Minibinder design against an NAD-dependent epimerase/dehydratase domain

The target was an NAD-dependent epimerase/dehydratase domain-containing protein from ecological metagenomes, possibly a single domain of it: MPIKEDVRRNHGTPYALQKLIGEQYVCMYATLYGVPGISLIYSNVFGTRRQTEKGAYPNVLAAFSKQKKELGRLLITGDGEQTRDFIHVYDVVDANLKAALSDVGDGSVLNISSGRQTSINAIAGFFDCPVDYIEPRPGEARHLVLDPTKARDILGWSCKISLEKGIKLYFSS

The starting binder had 72 residues: MKVIINFKMSKEMLDIFKEALKDFIKIAKEGNIPVTVTLKKEEGGYTLTFEIEPKSKEALRKVRKRYQKKFE

Backbone model:
């Protein structure tokens, strides 16, 4: 069920992954230490500050923050049980530092992700706000989760920030 | 030594990474690690390049440990 790195090799990894999973993962790889380096593919990254809501598919946290402020309620497409993989940007920065410290310069491609399935309903619950359900977006994937096992095995990296702590950091920014 | 990190991203993601890396850059400068950041607009998005010049891997490990303490 979680997406492994090898699905991306035939499509120019980060761009093809965006096309494959419908642009919710605006994840680019980092090539460290010249060629060949290590390429890192991020899942749905969120930060410690409120994010811009511009673009075709804004991050759900930014969208919900705007909706709460402007509407006093959250709008959820479909039944809200669709799941995504959320990773805090601090864990992403740490992964880049682990890669930079590594002696592995073999062109490896690594998912940098939490590996957790989190429903949109669960995310909405952090906003303490009424919810309305609206029509599903056509072609919206039901579950999008990246398998981080390779990053653990090769870099010794794993996600350290729980969803709850990451959300707390988001709101306190 | 020299470490080069290239981030290719959309404009929407650029603000997230710039804000998150402010703390890292501050800690690196306090540890006397030169950091150069370059932003290049390209077809389909942006490339943010970090060039980091620690004296040793140990110097970079110390910066990483200090960075991790900020979210413990």
């Amino acid at each position: 069920m979680p997406i492994k790195e090898d699905v991306r090799r035939n499509h120019g990894t980060p761009y093809a992954l965006q096309k494959l999973i419908g642009e919710q993962y605006v994840c680019m790889y980092a090539t460290l230490y010249g060629v060949p380096g290590i390429s890192l593919i991020y899942s749905n990254v969120f930060g410690t500050r409120r994010q811009t809501e511009k673009g075709a598919y804004p991050n759900v946290l930014a969208a919900f923050s705007k909706q709460k402020k402007e509407l006093g309620r959250l709008l959820i497409t479909g039944d809200g049980e669709q799941t995504r993989d959320f990773i805090h940007v601090y864990d992403v920065v740490d992964a880049n530092l682990k890669a930079a410290l590594s002696d592995v310069g073999d062109g490896s491609v690594l998912n940098i992700s939490s590996g957790r399935q989190t429903s949109i309903n669960a995310i909405a619950g952090f906003f303490d706000c009424p919810v309305d359900y609206i029509e599903p977006r056509p072609g919206e994937a039901r579950h999008l989760v990246l398998d981080p096992t390779k990053a653990r095995d090769i870099l010794g990296w794993s996600c350290k920030i729980s969803l709850e702590k990451g959300i707390k950091l988001y709101f306190s920014s | 030594m020299k470490v080069i990190i290239n981030f290719k991203m959309s404009k929407e993601m650029l603000d997230i990474f710039k804000e998150a890396l402010k703390d890292f850059i501050k800690i690196a400068k306090e540890g006397n690690i030169p950091v150069t950041v370059t932003l290049k607009k390209e077809e389909g998005g942006y490339t943010l390049t970090f060039e980091i010049e620690p004296k040793s891997k140990e110097a970079l490990r110390k910066v990483r440990k200090r960075y991790q303490k900020k979210f413990e």

The site centred on a target helix running from Val89 to Leu101, flanked by strands and by loops around Thr52 and Asp103. The binder met it with a strand (Val3 to Phe7), a first helix (Glu12 to Phe24) and a second helix (Lys57 to Phe71). Nothing was measured in a lab, so every structure and outcome here was a computed prediction. Each candidate was made from the best design so far, called the working design, and compared with it.

Candidate 1. Given I5V, F17M and R64D, predicted binding dropped. The binder's Val5 lost the packing that Ile5 had against the target's Asn96, and Met17 kept target Val92 but gave up Tyr42 and Val89. Binder Asp64 traded a salt bridge with target Asp94 for one with Lys98, leaving two acids close together. Any of these could have contributed, and the starting binder remained the working design.

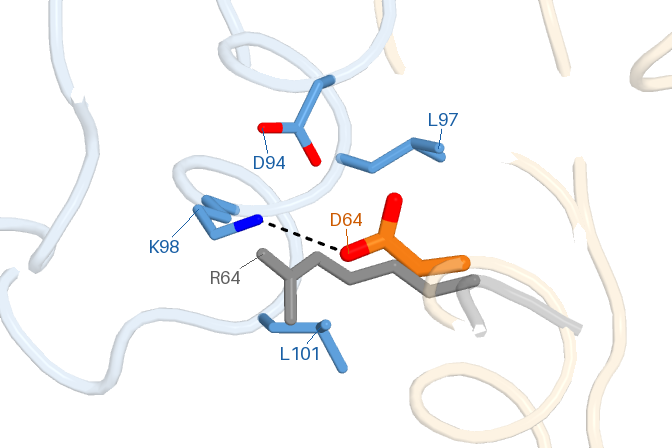
R64D beside target Asp94, Leu97, Lys98 and Leu101, with the old side chain gray, the new one orange and target residues blue. The close-ups each come from a single predicted structure, whose polar contacts are dashed; the description keeps to bonds found in a majority of the models.

Candidate 2. For the I4F and K8V variant, predicted affinity stayed about level. Both positions, on the binder's strand, only grazed the target before and after, so their side chains probably contributed little. The swaps were not kept.

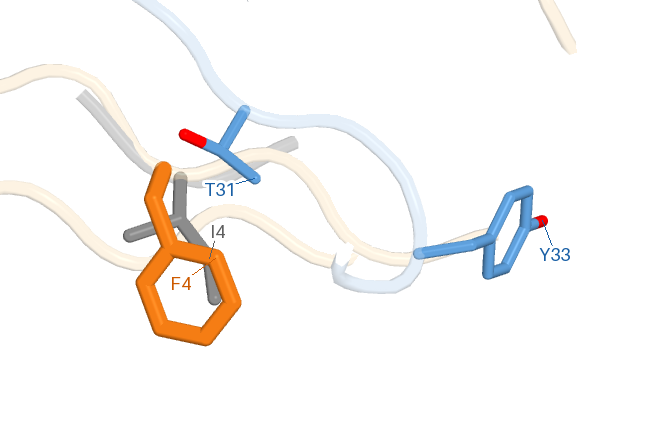
I4F with target Thr31 and Tyr33.

Candidate 3. The binder received F17E and Y67P, and the predicted outcome was a steep decline. No reliable pose emerged. Binder Phe17 had rested on the target's Tyr42, Val89 and Val92, a greasy patch ill suited to a charge. Proline removed binder Tyr67's packing on target Tyr90 and Val93 and may also have disrupted the second helix. Both swaps were discarded.

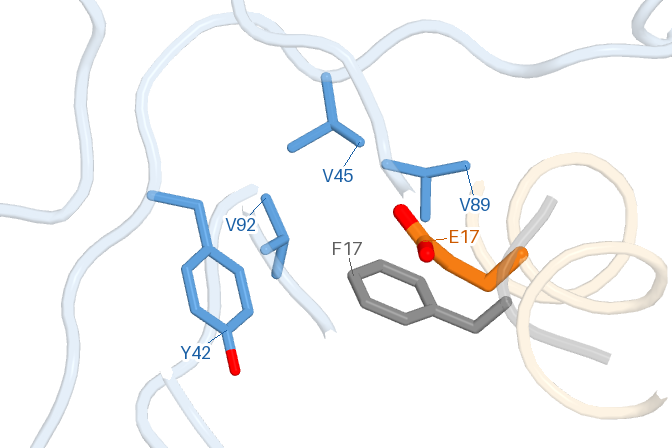
F17E laid onto the earlier design's pose, with target Tyr42, Val45, Val89 and Val92.

Candidate 4. F7Y with F17N likely meant worse binding. The binder's Tyr7 gained a hydrogen bond to the target's Asn96 and packed on Met28 and Tyr42, but the small, polar Asn17 merely brushed target Val45. Binder Ile5, Ile16 and Leu21 also lost packing. The new bond apparently could not offset the lost hydrophobic contact, and neither swap was kept.

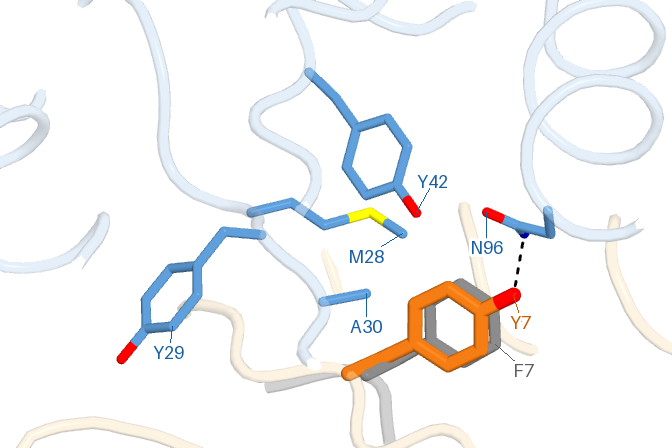
F7Y with target Met28, Tyr29, Ala30, Tyr42 and Asn96.

Candidate 5. With A20R, R61F and E72A, the modelled strength of binding shrank. Binder Ala20 had fitted against the target's Val89 and Tyr90. Arginine lay on Val93 instead and the pose shifted, suggesting too little room for a long side chain. Binder position 61 moved from target Leu101 to Asp103, while position 72 had hardly been involved. The working design stood.

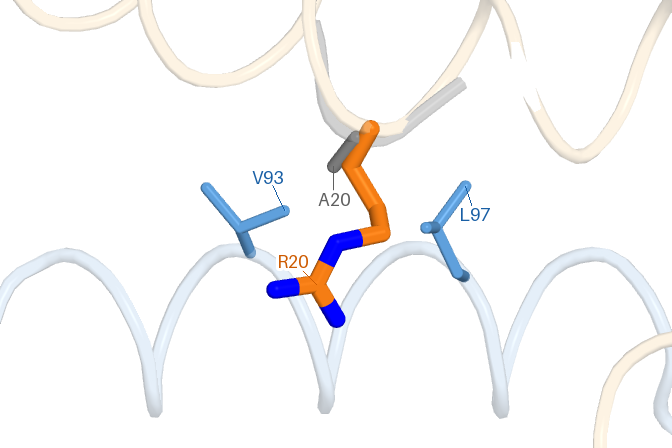
A20R with target Val93 and Leu97, the old binder laid onto the new pose.

Candidate 6. Predicted binding fell under F7P and L60I. The binder's Ile60 still packed on the target's Leu101, but Pro7 kept only target Tyr42 and lost Asn96. The pose moved, and binder Ile5 and Phe17 each lost packing. Proline has no backbone NH and may have distorted the strand. Neither swap was retained.

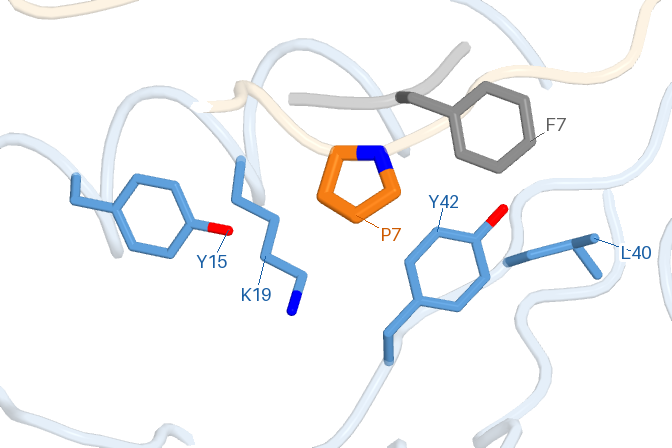
F7P with target Tyr15, Lys19, Leu40 and Tyr42, the old binder laid onto the new pose.

Candidate 7. For I5Q, M9V and R64Y, computed affinity was lower than the working design's. Binder Gln5 replaced packing on the target's Asn96 with a hydrogen bond to its backbone, and position 9 stayed marginal. Binder Tyr64 hydrogen-bonded to target Asp94 and packed on it, Leu97, Lys98 and Leu101, while binder Lys57 and Gln68 lost packing. The contacts did not single out a cause, and the set was dropped.

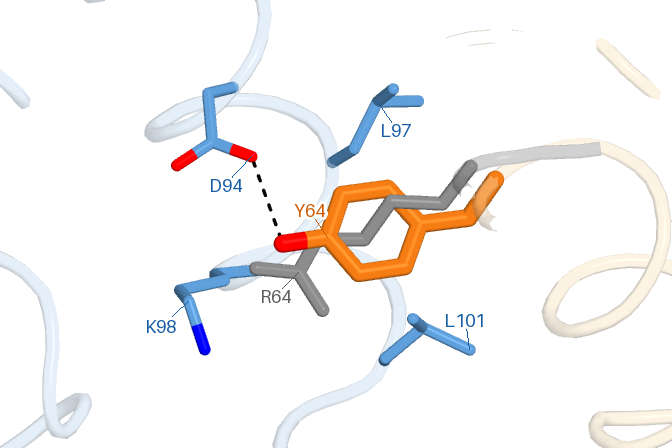
R64Y with target Asp94, Leu97, Lys98 and Leu101.

Candidate 8. The swaps E12D and D15S brought no real change in predicted binding. In the binder's first helix, Asp12 lost the glutamate's packing on the target's Thr52 and Gly55, and position 15 remained peripheral. Binder Glu19 gained a salt bridge with target Arg50, which may have balanced the loss. The working design was unchanged.

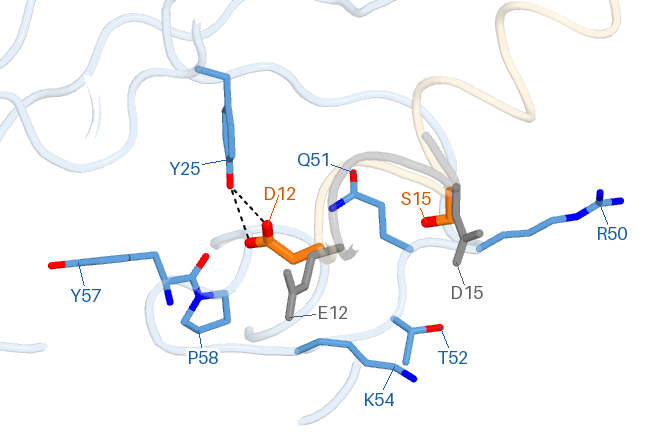
E12D and D15S with target residues including Arg50, Gln51, Thr52, Tyr57 and Pro58.

Candidate 9. The prediction for K57Q, L60H and R64N was much worse binding. The binder could not be placed with confidence. The swaps removed the charges that had paired its second helix with the target's Asp103 and Asp94, and replaced a leucine against target Leu101 with a more polar ring. Together they probably undid that helix's hold, and all were discarded.

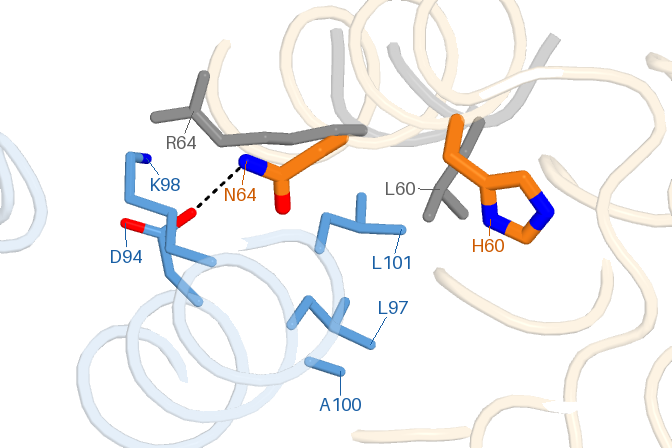
R64N and L60H with target Asp94, Leu97, Lys98, Ala100 and Leu101.

Candidate 10. With E12G and R64Y, the predicted strength of binding grew. Binder Tyr64 again replaced the salt bridge to the target's Asp94 with a hydrogen bond and spread over Leu97, Lys98 and Leu101, removing a positive charge beside Lys98. Binder Gly12 lightly touched the target loop at Gln51, Thr52 and Lys54. Since R64Y also appeared in candidate 7, the accompanying swaps evidently mattered. This became the working design.

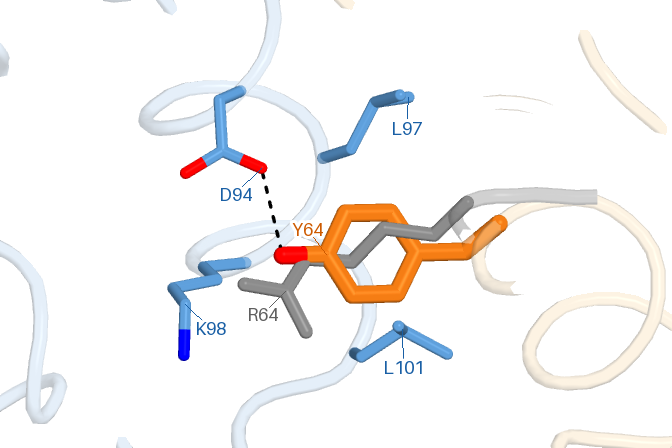
R64Y among target Asp94, Leu97, Lys98 and Leu101.

Candidate 11. Given K11L, A20N and L21Y, modelled binding dropped. Binder position 11 had no lasting contact either way. The binder's Asn20 kept the target's Val89 but lost Tyr90, Tyr21 lost the leucine's packing on target Val93, and Phe17 left target Val92. Larger, more polar side chains seemed to fit this helix face poorly, despite new backbone bonds along the strand. The swaps were not kept.

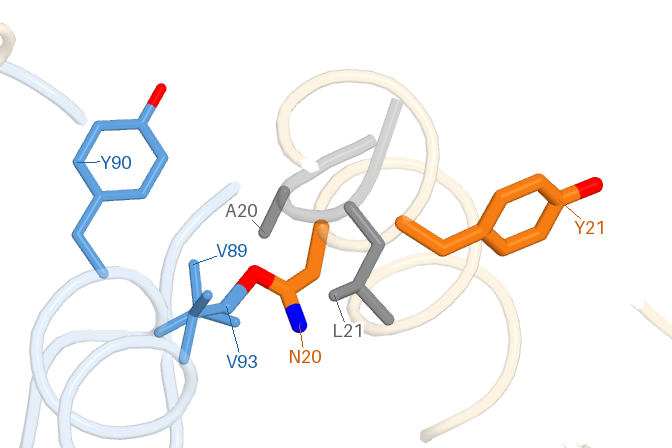
A20N and L21Y with target Val89, Tyr90 and Val93.

Candidate 12. For the K2A, L21V and Y67K variant, predicted affinity fell sharply. No dependable pose was found. Binder Lys2 had been peripheral, but Leu21 and Tyr67 had both covered the target's Val93, with Tyr67 also on Leu97. Shortening one and charging the other plausibly left that hydrophobic surface poorly covered. The working design stood.

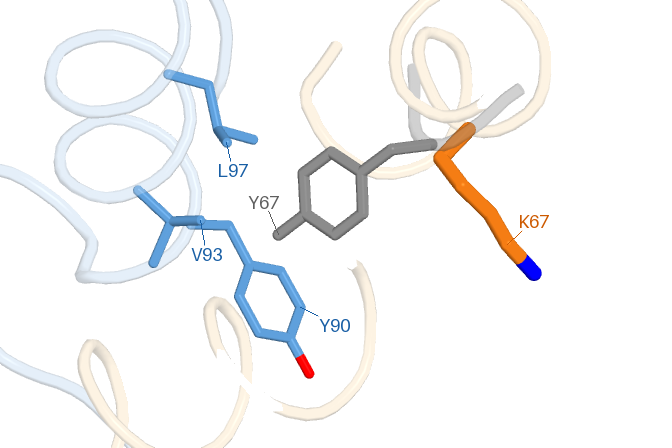
Y67K with target Tyr90, Val93 and Leu97.

Candidate 13. The binder received S10P, K11E and Q68R, and predicted binding improved. Binder Glu11 packed on the target's Lys54, a better charge match than the former lysine. Pro10 made no stable contact but may have stiffened the turn into the binder's first helix. Binder Arg68 sat near target Lys98, a like charge, so the contacts explained the gain only partly. All three swaps entered the working design.

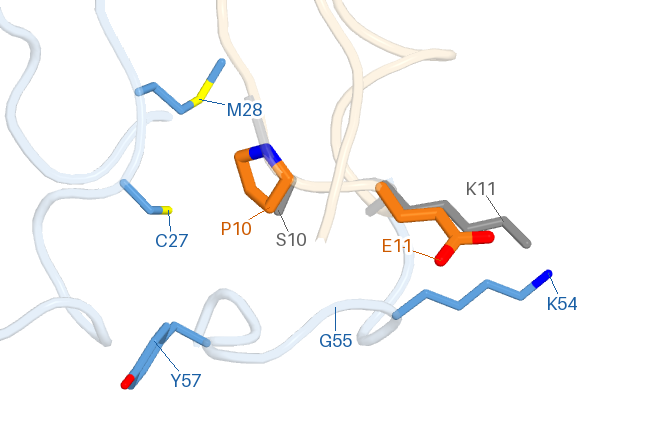
S10P and K11E with target Cys27, Met28, Lys54, Gly55 and Tyr57.

Candidate 14. N6Y, G12H and A20M likely meant far worse binding. In the working design, binder Gly12 had formed backbone hydrogen bonds with the target's Thr52 and Lys54, and His12 exchanged these for contact with target Tyr57. Binder Met20 moved from target Tyr90 to Val93, Phe17 lost target Val45 and Val89, and Tyr6 only skimmed the target strand. Added bulk probably unseated the first helix. None was kept.

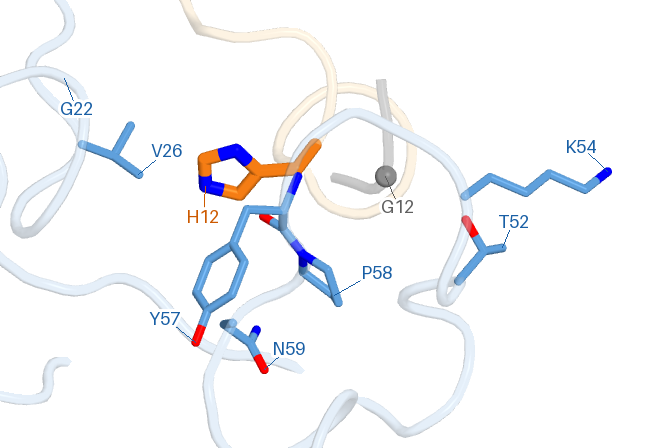
G12H with target residues including Thr52, Lys54, Tyr57, Pro58 and Asn59.

Candidate 15. With F24A, K57E and R61M, the computed strength of binding shrank greatly. Binder Ala24 no longer reached the target's Leu97. Binder Glu57 lost the lysine's salt bridge to target Asp103 and its hydrogen bond to the Ser102 backbone, as might be expected from reversing the charge. New packing by binder Met61 on target Leu101, and by binder Phe71, evidently did not compensate. The swaps were discarded.

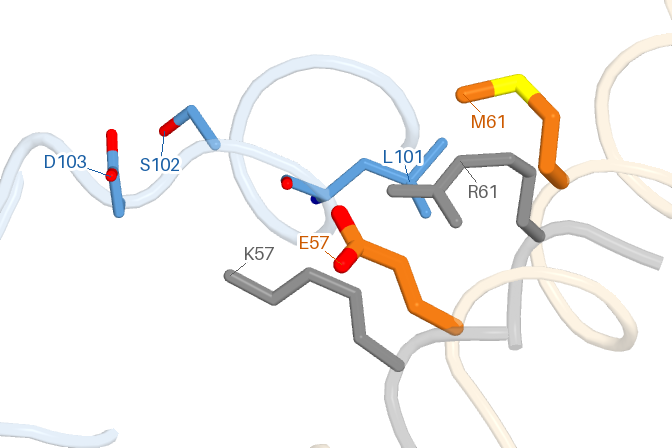
K57E and R61M with target Leu101, Ser102 and Asp103.

Candidate 16. Predicted binding rose with V3I, D15E and R68N. The binder's larger Ile3 kept the target's Ala100 and added Val35. Binder Glu15, longer than aspartate, reached target Arg50 for a salt bridge. Binder Asn68 removed the like charge near target Lys98 and hydrogen-bonded to Lys160. Each was a plausible contributor, and all three joined the working design.

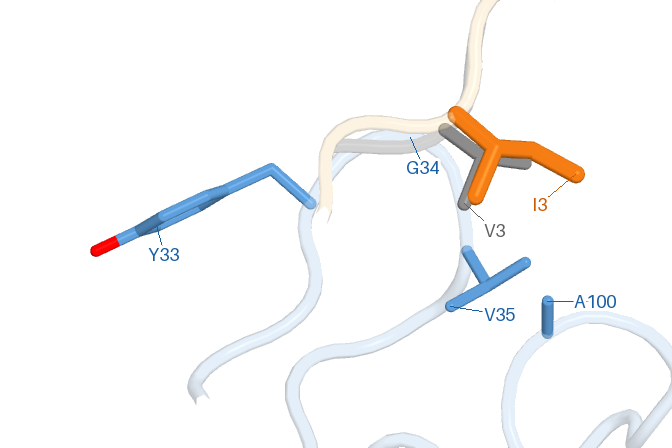
V3I with target Tyr33, Gly34, Val35 and Ala100.

Candidate 17. For F17L and Y67V, modelled affinity fell. Binder Phe17 had by then spanned the target's Met28, Tyr42, Val45, Val89 and Val92, whereas leucine held only Met28. Binder Val67 scarcely reached target Leu97. Both replacements were hydrophobic, suggesting that size or ring shape also mattered. Neither was kept.

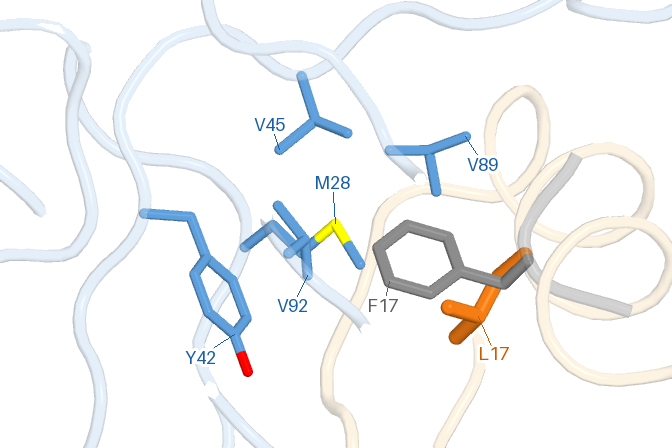
F17L with target Met28, Tyr42, Val45, Val89 and Val92.

Candidate 18. The swaps F7I and L60Y left predicted binding about the same. Binder Ile7 preserved packing on the target's Asn96. Binder Tyr60 kept target Ala100 and Leu101 and added a hydrogen bond to the Leu97 backbone. Losses at binder Ile4 and Ile5 may have cancelled the gains, and the working design stayed as it was.

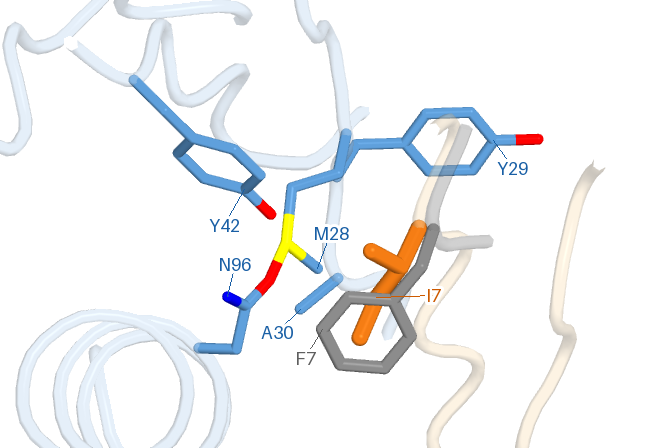
F7I with target Met28, Tyr29, Ala30, Tyr42 and Asn96.

The best design overall was candidate 16, carrying V3I, S10P, K11E, E12G, D15E, R64Y and Q68N relative to the start. It had a confidently modelled interface and was predicted to bind far better than the starting binder: MKIIINFKMPEGMLEIFKEALKDFIKIAKEGNIPVTVTLKKEEGGYTLTFEIEPKSKEALRKVYKRYNKKFE

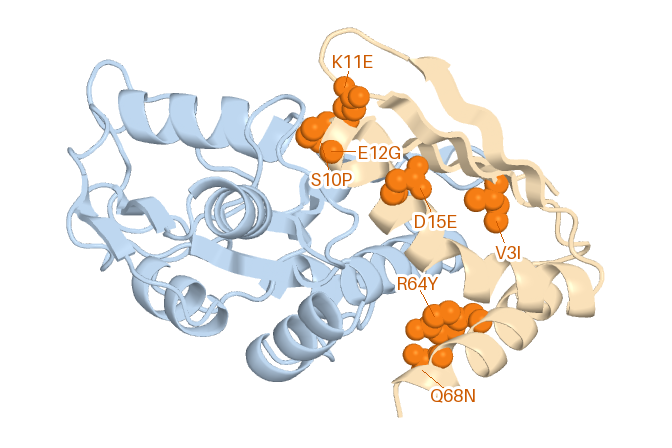
The whole final complex, with the target pale blue, the binder pale orange and side chains that differ from the start as orange spheres.

The predictions favored a hydrophobic core on the binder's first helix, though swaps always came in groups and individual roles were inferred. Binder Phe17 supplied a large ring for the patch around the target's Tyr42, Val89 and Val92, with Ile16 alongside. The small Ala20 fitted target Val89 and Tyr90, Leu21 covered target Val93, and Phe24 and Tyr67 shared target Leu97. On the binder's strand, Ile3, Ile5 and Phe7 provided nonpolar packing, while the backbone at positions 4, 6 and 8 paired with target Tyr33, Thr31 and Tyr29.

Around that core, the predictions favored binder Gly12 against the target's Thr52 loop, glutamates at binder positions 11, 15 and 19 facing target Lys54 and Arg50, and binder Lys57 facing target Asp103. They also favored binder Tyr64 across target Asp94 to Leu101, and a neutral, polar Asn68 near target Lys160. The swaps to avoid, judging by the candidates predicted to bind worse, were those that replaced binder Phe17 or Tyr67, added bulk at Gly12 or Ala20, altered Ile5 or Leu21, removed the charge of Lys57, or put proline within the strand or second helix.